The target was the E3 SUMO-protein ligase PIAS1 from the obscura subgroup, or a portion of it: MTNQGGVTFGFISDQHPIINDMVNSIKKMVAAHSVQKCFLVNNTFAARPDVPNIMVSLNCPVNERKIKVPCRGLACTHFLCFDAAAYLVKSLCENRWTCPLCHKWTPFHELCIDGYFLHVLQSGLLEQLDFEIKVHRNGAWSVPGREYQSISYISA

The starting design was a helical minibinder of 72 residues: MEEKIKKLERIMRELFAGNVELEVRLFIDNGHERFERIAKKYFPNISEEDKRELENHAMVLTVKIYDDWKAQ

Predicted complex (target, then binder):
Amino acid sequence: MTNQGGVTFGFISDQHPIINDMVNSIKKMVAAHSVQKCFLVNNTFAARPDVPNIMVSLNCPVNERKIKVPCRGLACTHFLCFDAAAYLVKSLCENRWTCPLCHKWTPFHELCIDGYFLHVLQSGLLEQLDFEIKVHRNGAWSVPGREYQSISYISA
Amino acid sequence: MEEKIKKLERIMRELFAGNVELEVRLFIDNGHERFERIAKKYFPNISEEDKRELENHAMVLTVKIYDDWKAQ
């Protein structure tokens, strides 16, 4: 094992059996959607006082594919999240455990499921080609172009 | 840091040797606590910054040890 030569893990795929075990371990900790709603108000909309909603991608910033298991670090204060398996593969391959969104130290044991995005992805309101949602100041969300049929509020 | 990583690898391979599959699962499920015990016993004077970095290497080493075991 060398600092530069740790490349023996550069070939870990998201299909590697250990990745699945690690994702299942993360699933034991789900951050409440109410926490994400606070981040939405305090850290997203505070910087944008005049906009009624924002467009939010459902694609992972690590692999640019639709998030399957929505994940964040316990210390993260941003609304957006990433895919658990994608983060694990990248972090193991690079031997670097930093959040792709806020760059904070985000080791494996500080990962949790994002309860807001989990609710969205499990809602039954998304179609295969829905890669974005519109998120409103009150925490409700909708699918662009289908707002009337898809508007959803996540209650406690 | 390289010397600490080499020492950690030797320690972990010895600790896992009796049952690699079980030890890997335990480290995935409770690795932070398990690493803290290793650090306290074998790296008592490590700085907090170096300890955090070493813990990430412990996770990478866990995967490596698992893969080496499967290849046998």
């Amino acid at each position: 094992m060398t600092n530069q030569g740790g490349v023996t893990f550069g070939f870990i795929s998201d299909q590697h059996p250990i990745i699945n075990d690690m994702v299942n371990s993360i699933k034991k900790m789900v951050a409440a959607h109410s926490v994400q709603k606070c981040f939405l108000v305090n850290n997203t909309f505070a910087a944008r006082p005049d906009v009624p909603n924002i467009m939010v991608s459902l694609n992972c910033p690590v692999n640019e594919r639709k998030i399957k298991v929505p994940c964040r670090g316990l210390a993260c204060t941003h609304f957006l999240c990433f895919d658990a398996a994608a983060y694990l593969v990248k972090s193991l391959c690079e031997n670097r455990w930093t959040c792709p969104l806020c760059h904070k130290w985000t080791p494996f044991h500080e990962l949790c499921i994002d309860g807001y995005f989990l609710h969205v992805l499990q809602s039954g309101l998304l179609e295969q080609l829905d890669f974005e949602i519109k998120v409103h100041r009150n925490g409700a969300w909708s699918v662009p172009g289908r707002e009337y049929q898809s508007i959803s509020y996540i209650s406690a | 840091m390289e010397e600490k990583i080499k020492k950690l690898e030797r320690i972990m391979r010895e600790l896992f040797a009796g049952n690699v599959e079980l030890e890997v699962r335990l480290f995935i499920d409770n690795g932070h606590e398990r690493f803290e015990r290793i650090a306290k016993k074998y790296f008592p004077n490590i700085s907090e910054e170096d300890k955090r970095e070493l813990e990430n290497h412990a996770m990478v080493l866990t995967v490596k040890i698992y893969d080496d075991w499967k290849a046998q």

The site combined a helical stretch of the target, carrying I18, D21, M22 and K28, with nearby L92 and loop residues including F9, H16, N95, W97, W105 and F108. Helix 2 of the binder met the helical stretch, while helix 4 ran from target W105 at one end to H16 at the other. All structures and binding effects described here were predicted by a model, and none is an experimental finding.

## Design 1: E55T, N56L, K64P

Relative to the starting design, E55T, N56L and K64P made a far poorer predicted binder. The model could not place it reliably, so its contacts were unknown. Binder N56 had rested against target W97 and W105, while E55 and K64 were peripheral. Proline lacks the backbone NH that a helix needs and may have distorted helix 4, although its effect was not isolated.

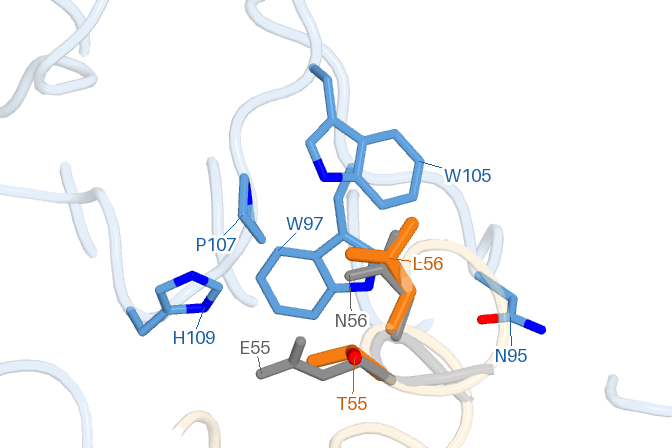
N56L and E55T overlaid on the earlier pose near target W97, W105 and H109, with old side chains gray, new ones orange and target residues blue. Throughout, dashed lines are the polar contacts of just the one model drawn; the description keeps to bonds found in a majority of the models.

## Design 2: I28F, L61E, K70N

The model suggested that I28F, L61E and K70N left affinity lower than before. In helix 2, I28 had nestled among target I18, D21, M22 and F108. Phenylalanine kept M22 and F108 and made a backbone hydrogen bond to target S25, but lost I18 and D21. Helix 4 also lost packing against target N95 and H16. The other edits lay at or beyond the interface edge, so the larger ring may have shifted the binder.

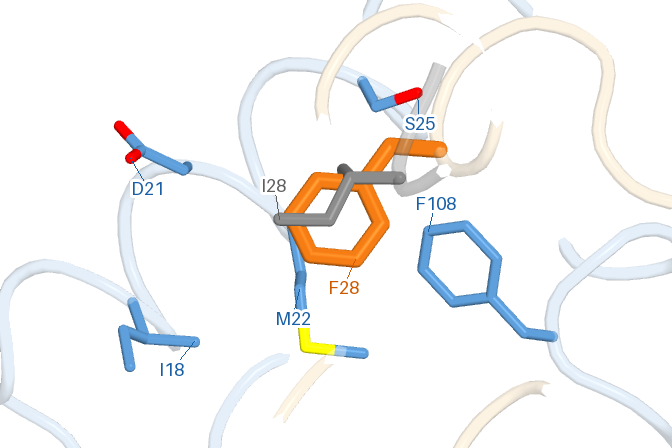
I28F among target I18, D21, M22, S25 and F108.

## Design 3: E53G, K64R, D67E

The variant carrying E53G, K64R and D67E, all in helix 4, kept roughly the same predicted affinity. Glutamate preserved the hydrogen bond from position 67 to target H16, suggesting that either carboxylate could serve. Arginine only grazed target V7, T8 and F9, and glycine gave up a marginal contact with target W105.

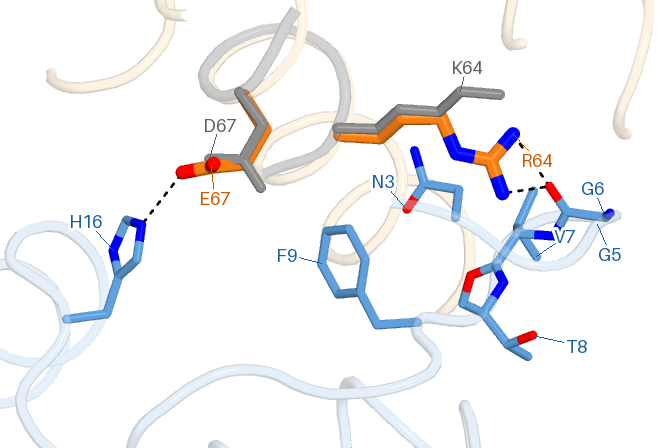
K64R and D67E near target V7, T8, F9 and H16.

## Design 4: R52Q, E53I, L61A, Y66V

Compared with the starting design, still the best so far, the variant with R52Q, E53I, L61A and Y66V was predicted to bind worse. Binder Y66 had lain against target H16 and I18, whereas the shorter valine scarcely reached I18. Glutamine maintained the contact with target W105, and positions 53 and 61 had little contact to lose. Removal of the aromatic ring was therefore a plausible, though unisolated, cause.

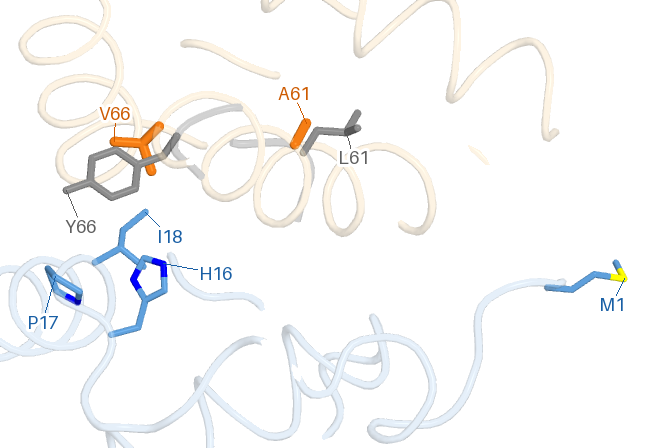
Y66V and L61A with target H16, P17 and I18.

## Design 5: E9I

For E9I, computed affinity was similar to that of the best design so far. The helix 1 glutamate had no lasting partner, and isoleucine reached target V7. Binder H57 meanwhile lost its packing against target N95, which may have offset the new hydrophobic contact.

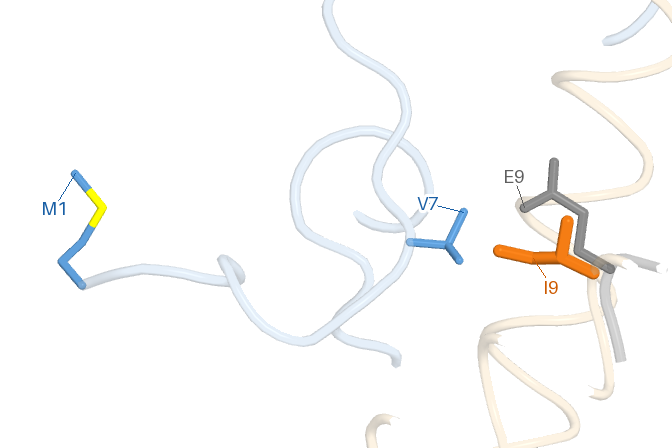
E9I near target M1 and V7.

## Design 6: E2F, E55Q, M59K

Taken together, E2F, E55Q and M59K appeared to disfavor binding strongly in the model, and no dependable complex emerged. Binder E2 and E55 had made little or no contact, but M59, in helix 4, had sat against target W97 and F108. Burying a charged lysine there would be costly, which offered the likeliest explanation.

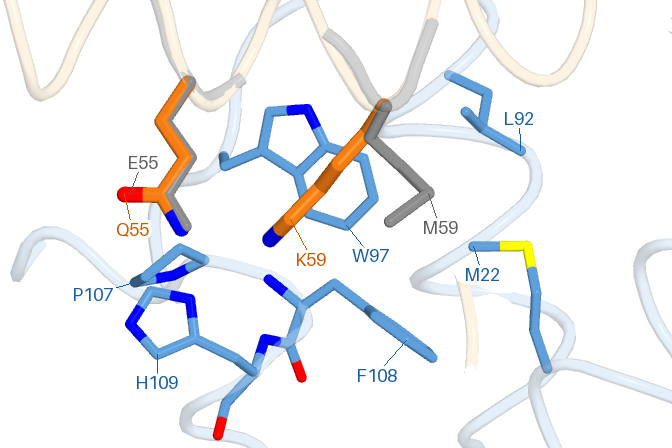
M59K and E55Q overlaid on the earlier pose near target W97, F108 and H109.

## Design 7: N56F

Relative to the best design so far, N56F produced a poorer predicted binder. Phenylalanine retained the contacts with target W97 and W105 and added P107, but neighboring binder H57 no longer packed against target N95. An aromatic ring might seem well matched to tryptophans, yet its bulk may have kept helix 4 from seating closely.

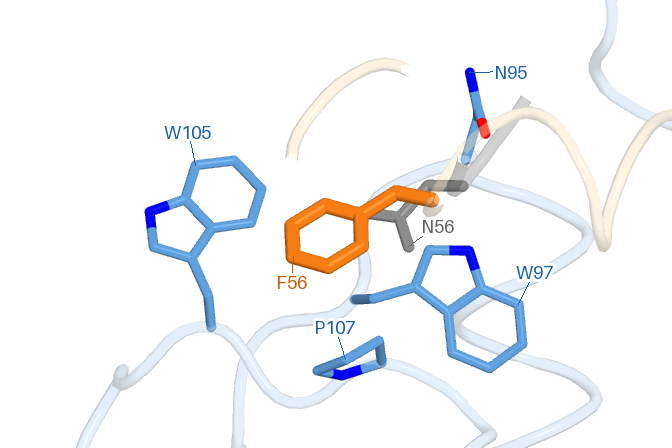
N56F beside target N95, W97, W105 and P107.

## Design 8: I28Y, K64M, Y66V

The model suggested that I28Y, K64M and Y66V left affinity much lower, with the binder's placement unresolved. Tyrosine put a large ring and a hydroxyl where I28 had fitted against target I18, M22 and F108, while valine removed the ring that had covered target H16 and I18. Both changes could have hurt, but their shares could not be separated from that of K64M.

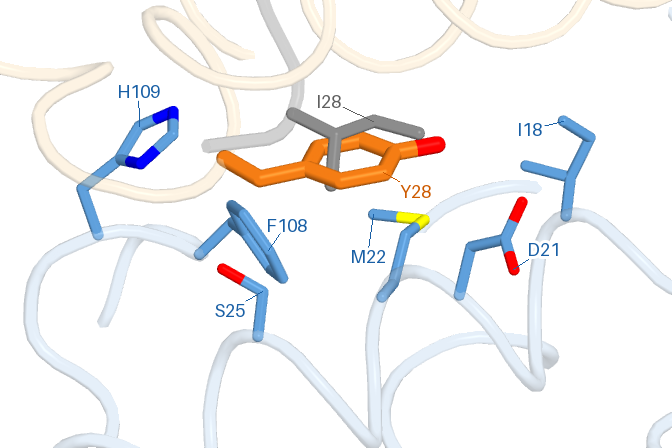
I28Y with target I18, D21, M22 and F108.

## Design 9: I28L, D29V, H57F, M59I

The variant with I28L, D29V, H57F and M59I lost predicted affinity. The conservative edits at 28 and 59 kept their packing partners. However, V29 could not form the salt bridge to target K28, and F57, though resting on target V7 and N95, could not hydrogen-bond to N95. The added hydrophobic contact may have been a poor exchange for these polar links.

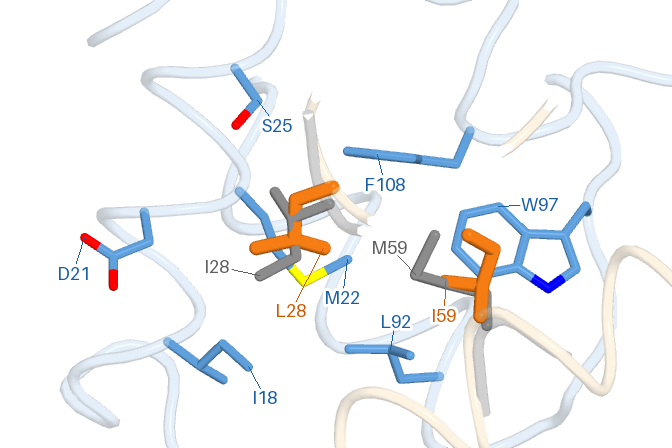
I28L and M59I against target I18, M22, W97 and F108.

## Design 10: K70E

Compared with the best design so far, the K70E variant was predicted to bind about equally well. Neither side chain, near the end of helix 4, engaged the target consistently, which probably explained why charge reversal was tolerated. Binder D29 gained a hydrogen bond to target S25 without evident benefit.

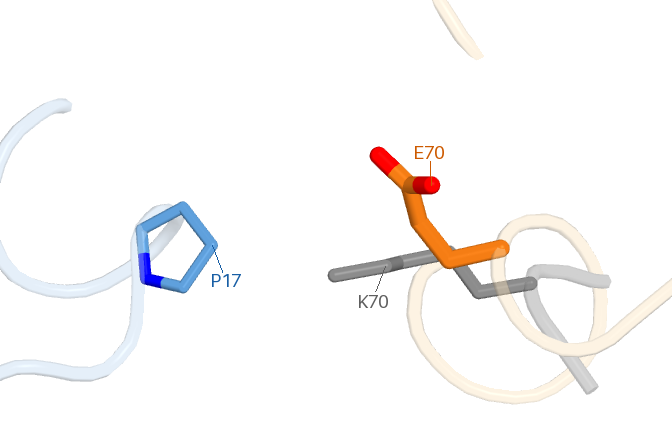
K70E near target P17.

## Design 11: E53R

For E53R, modelled affinity was similar to that of the best design so far. Glutamate had only brushed target W105, and arginine found no stable partner, so the charge at this helix 4 position seemed to matter little.

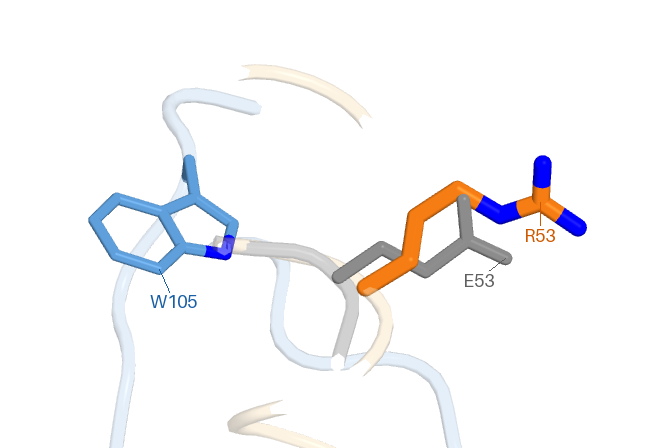
E53R near target W105.

## Design 12: E9F, E53Y, V63L

In combination, E9F, E53Y and V63L appeared to disfavor binding in the model, which gave no trustworthy bound arrangement. Binder V63 had fitted against the hydrophobic cluster of target F9, I18 and L92. Since binder positions 9 and 53 had tolerated other edits, crowding by leucine was a reasonable suspicion, though the new aromatic residues could also have contributed.

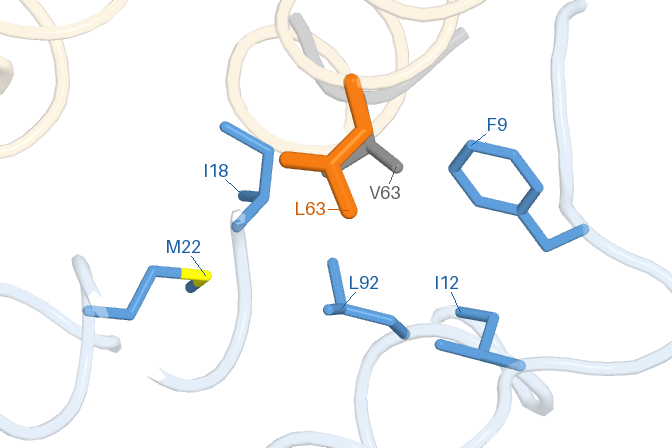
V63L among target F9, I12, I18, M22 and L92.

## Design 13: E9L, I28F, N56E

Relative to the best design so far, E9L, I28F and N56E made a far poorer predicted binder, whose position on the target remained uncertain. As in design 2, phenylalanine may have been too large for the space beside target I18 and M22. Glutamate also brought length and charge next to target W97 and W105, possibly compounding the problem.

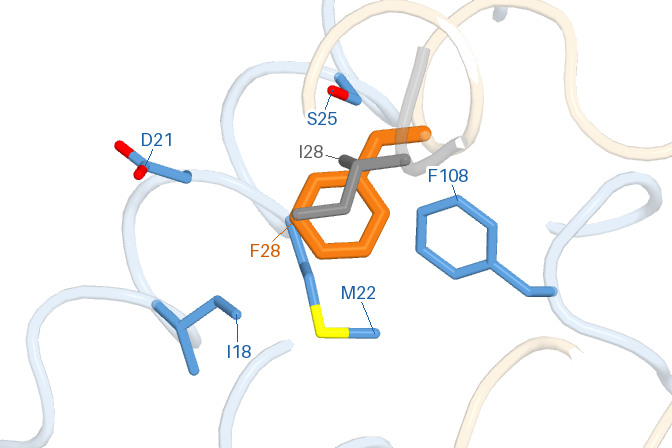
I28F with target I18, D21, M22 and F108.

## Design 14: H57N

The model suggested that H57N left affinity higher than before. Histidine had packed against target N95 and hydrogen-bonded to it. Asparagine kept a hydrogen bond to N95 and added one to the backbone of target V7, while binder D29 gained one to target S25. The compact amide, both donor and acceptor, seemed well suited to bridging these target loops. H57N was carried forward, and this variant replaced the starting design as the best so far.

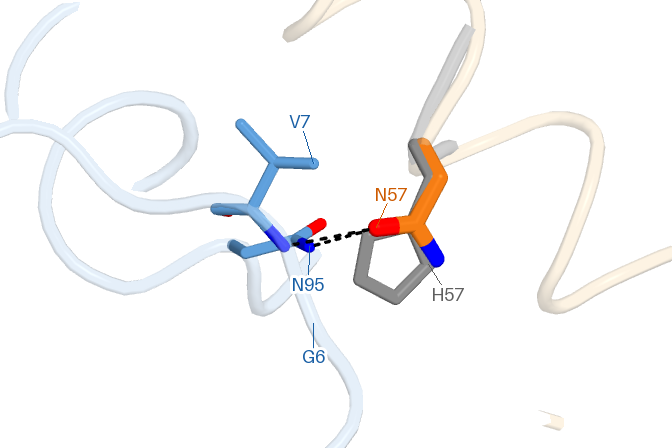
H57N with target G6, V7 and N95.

## Design 15: I5V, D29E, N56G

The variant adding I5V, D29E and N56G gained predicted affinity. Binder N56 had packed against target W97, whereas glycine made a backbone hydrogen bond to it. E29 retained the salt bridge to target K28 but not the bond to S25. Binder position 5 lost contact with target G6, and binder R25 lost its salt bridge to target D21. Removing the side chain at 56 may have let helix 4 approach closely enough to outweigh these losses, but no variant tested this alone. All three edits were carried forward.

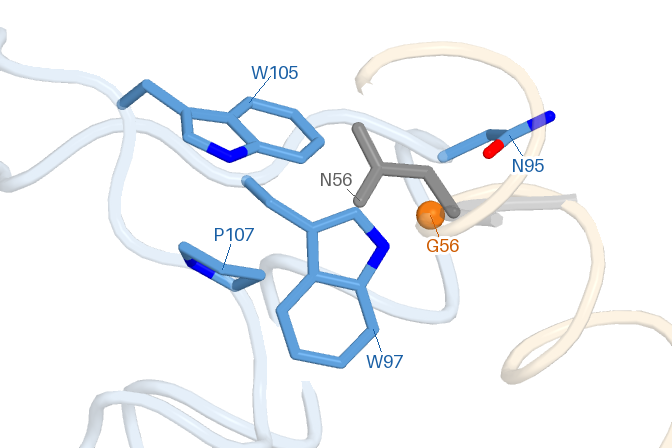
N56G beside target N95, W97, W105 and P107.

## Design 16: R52K

Compared with design 15, now the best so far, the R52K variant was predicted to bind about equally well. Lysine lay against target W105 as arginine had, presumably because both offer an aliphatic stem and a positive charge to the indole ring. Binder D67 lost packing against target H16 at no evident cost. The edit was not retained at this step.

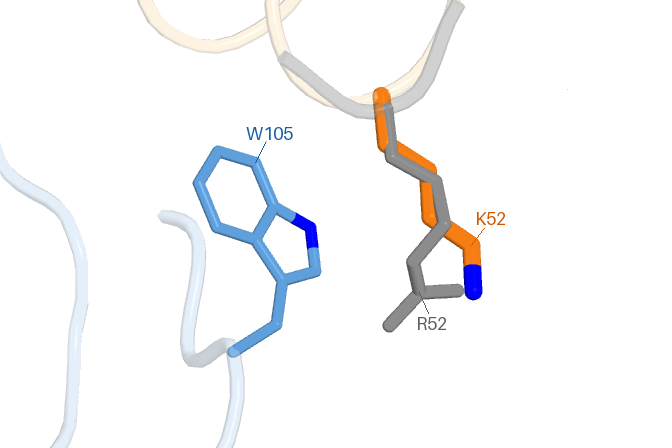
R52K against target W105.

## Design 17: V24D, F27Y, K64Y, D68N

With V24D, F27Y, K64Y and D68N, computed affinity was far lower than for the best design so far, and no reliable complex was obtained. The earlier contacts did not explain this, since binder V24 and F27 had merely skimmed target I18 and H109, respectively, and the others had no regular partner. Aspartate near hydrophobic I18, or a disturbance of helix 2, remained possible causes.

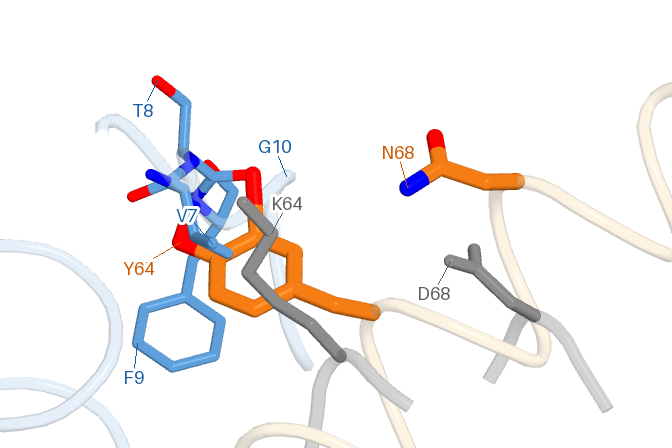
K64Y and D68N near target V7, T8, F9 and G10.

## Design 18: F27W, N45D, R52K

Taken together, F27W, N45D and R52K appeared neutral for predicted binding. Tryptophan lost the faint contact with target H109, binder loop position 45 stayed out of the interface, and lysine again met target W105. Binder V24 gained packing against target I18 while binder M59 lost it against target H109, changes that may have balanced.

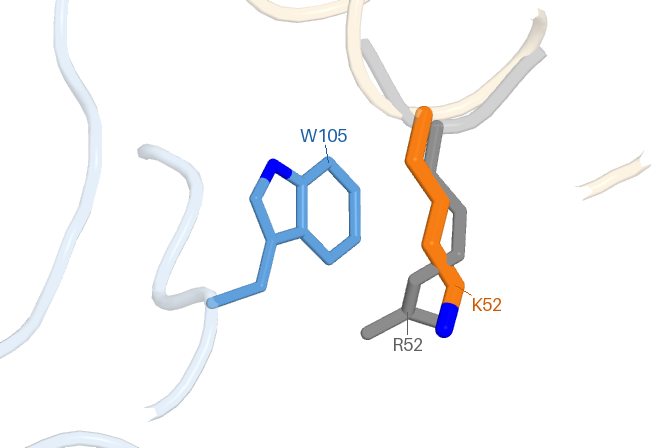
R52K beside target W105.

## Design 19: Y42H, R52K, N57T, T62V

Relative to design 15, Y42H, R52K, N57T and T62V made a better predicted binder. Threonine, which carries both a hydroxyl and a methyl group, kept the hydrogen bond to target N95 and added packing against target V7. Binder E53 also reached target Q4, although D67 lost packing against target H16. Positions 42 and 62 did not engage the target, and R52K alone had been neutral. N57T was thus a plausible contributor, though effects within the binder's fold could not be excluded. All four edits were kept.

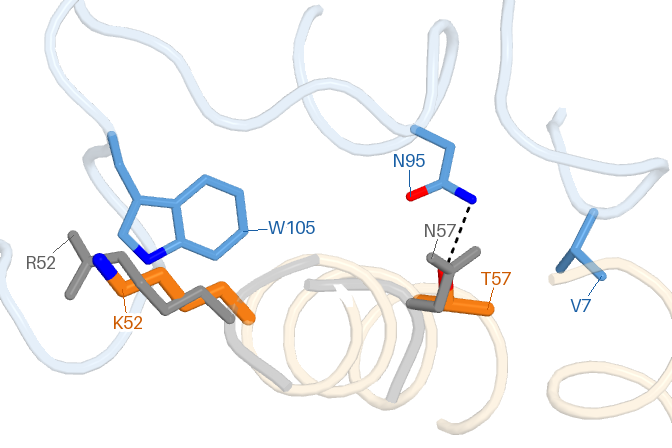
N57T and R52K with target V7, N95 and W105.

## The final design and the target's preferences

Design 19 was the best overall and was predicted to bind far better than the start. It carried I5V, D29E, Y42H, R52K, N56G, H57T (by way of asparagine) and T62V.

Its sequence was: MEEKVKKLERIMRELFAGNVELEVRLFIENGHERFERIAKKHFPNISEEDKKELEGTAMVLVVKIYDDWKAQ

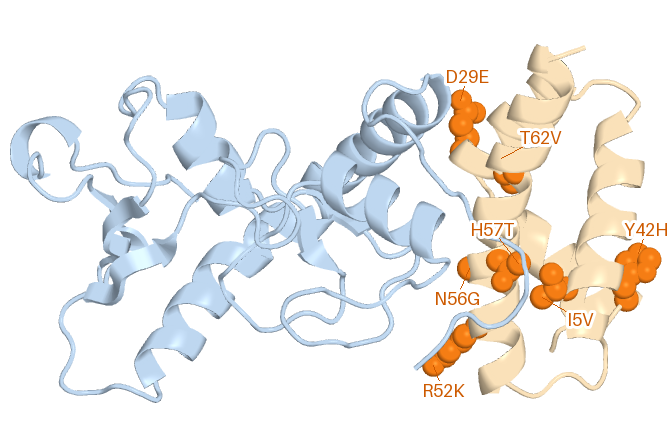
The final complex, with the target pale blue, the binder pale orange and side chains that differ from the start as orange spheres.

The predictions favored a hydrophobic center of moderately sized side chains: binder I28 against target I18, M22 and F108, binder M59 against target W97 and F108, and binder V60 and V63 against target F9 and L92. Beside it, they favored glycine at 56, with its backbone bonded to target W97, and a compact polar residue at 57 that could hydrogen-bond to target N95 while reaching V7. In the final complex, binder V5, V60, L61 and K64 also gathered around target V7.

At the edges, the favored designs kept arginine or lysine at 52 for target W105, histidine at 32 for target H109, an aromatic ring at 66 for target H16 and I18, and a carboxylate at 67 for H16. They also kept an acid at 29, although its salt bridge to target K28 was not among the final contacts.

The predictions argued against a bulky ring at 56. Less directly, because the edits came in groups, they also argued against aromatics at 28, charge at 24, 56 or 59, a larger residue at 63, a small one at 66, and proline within helix 4.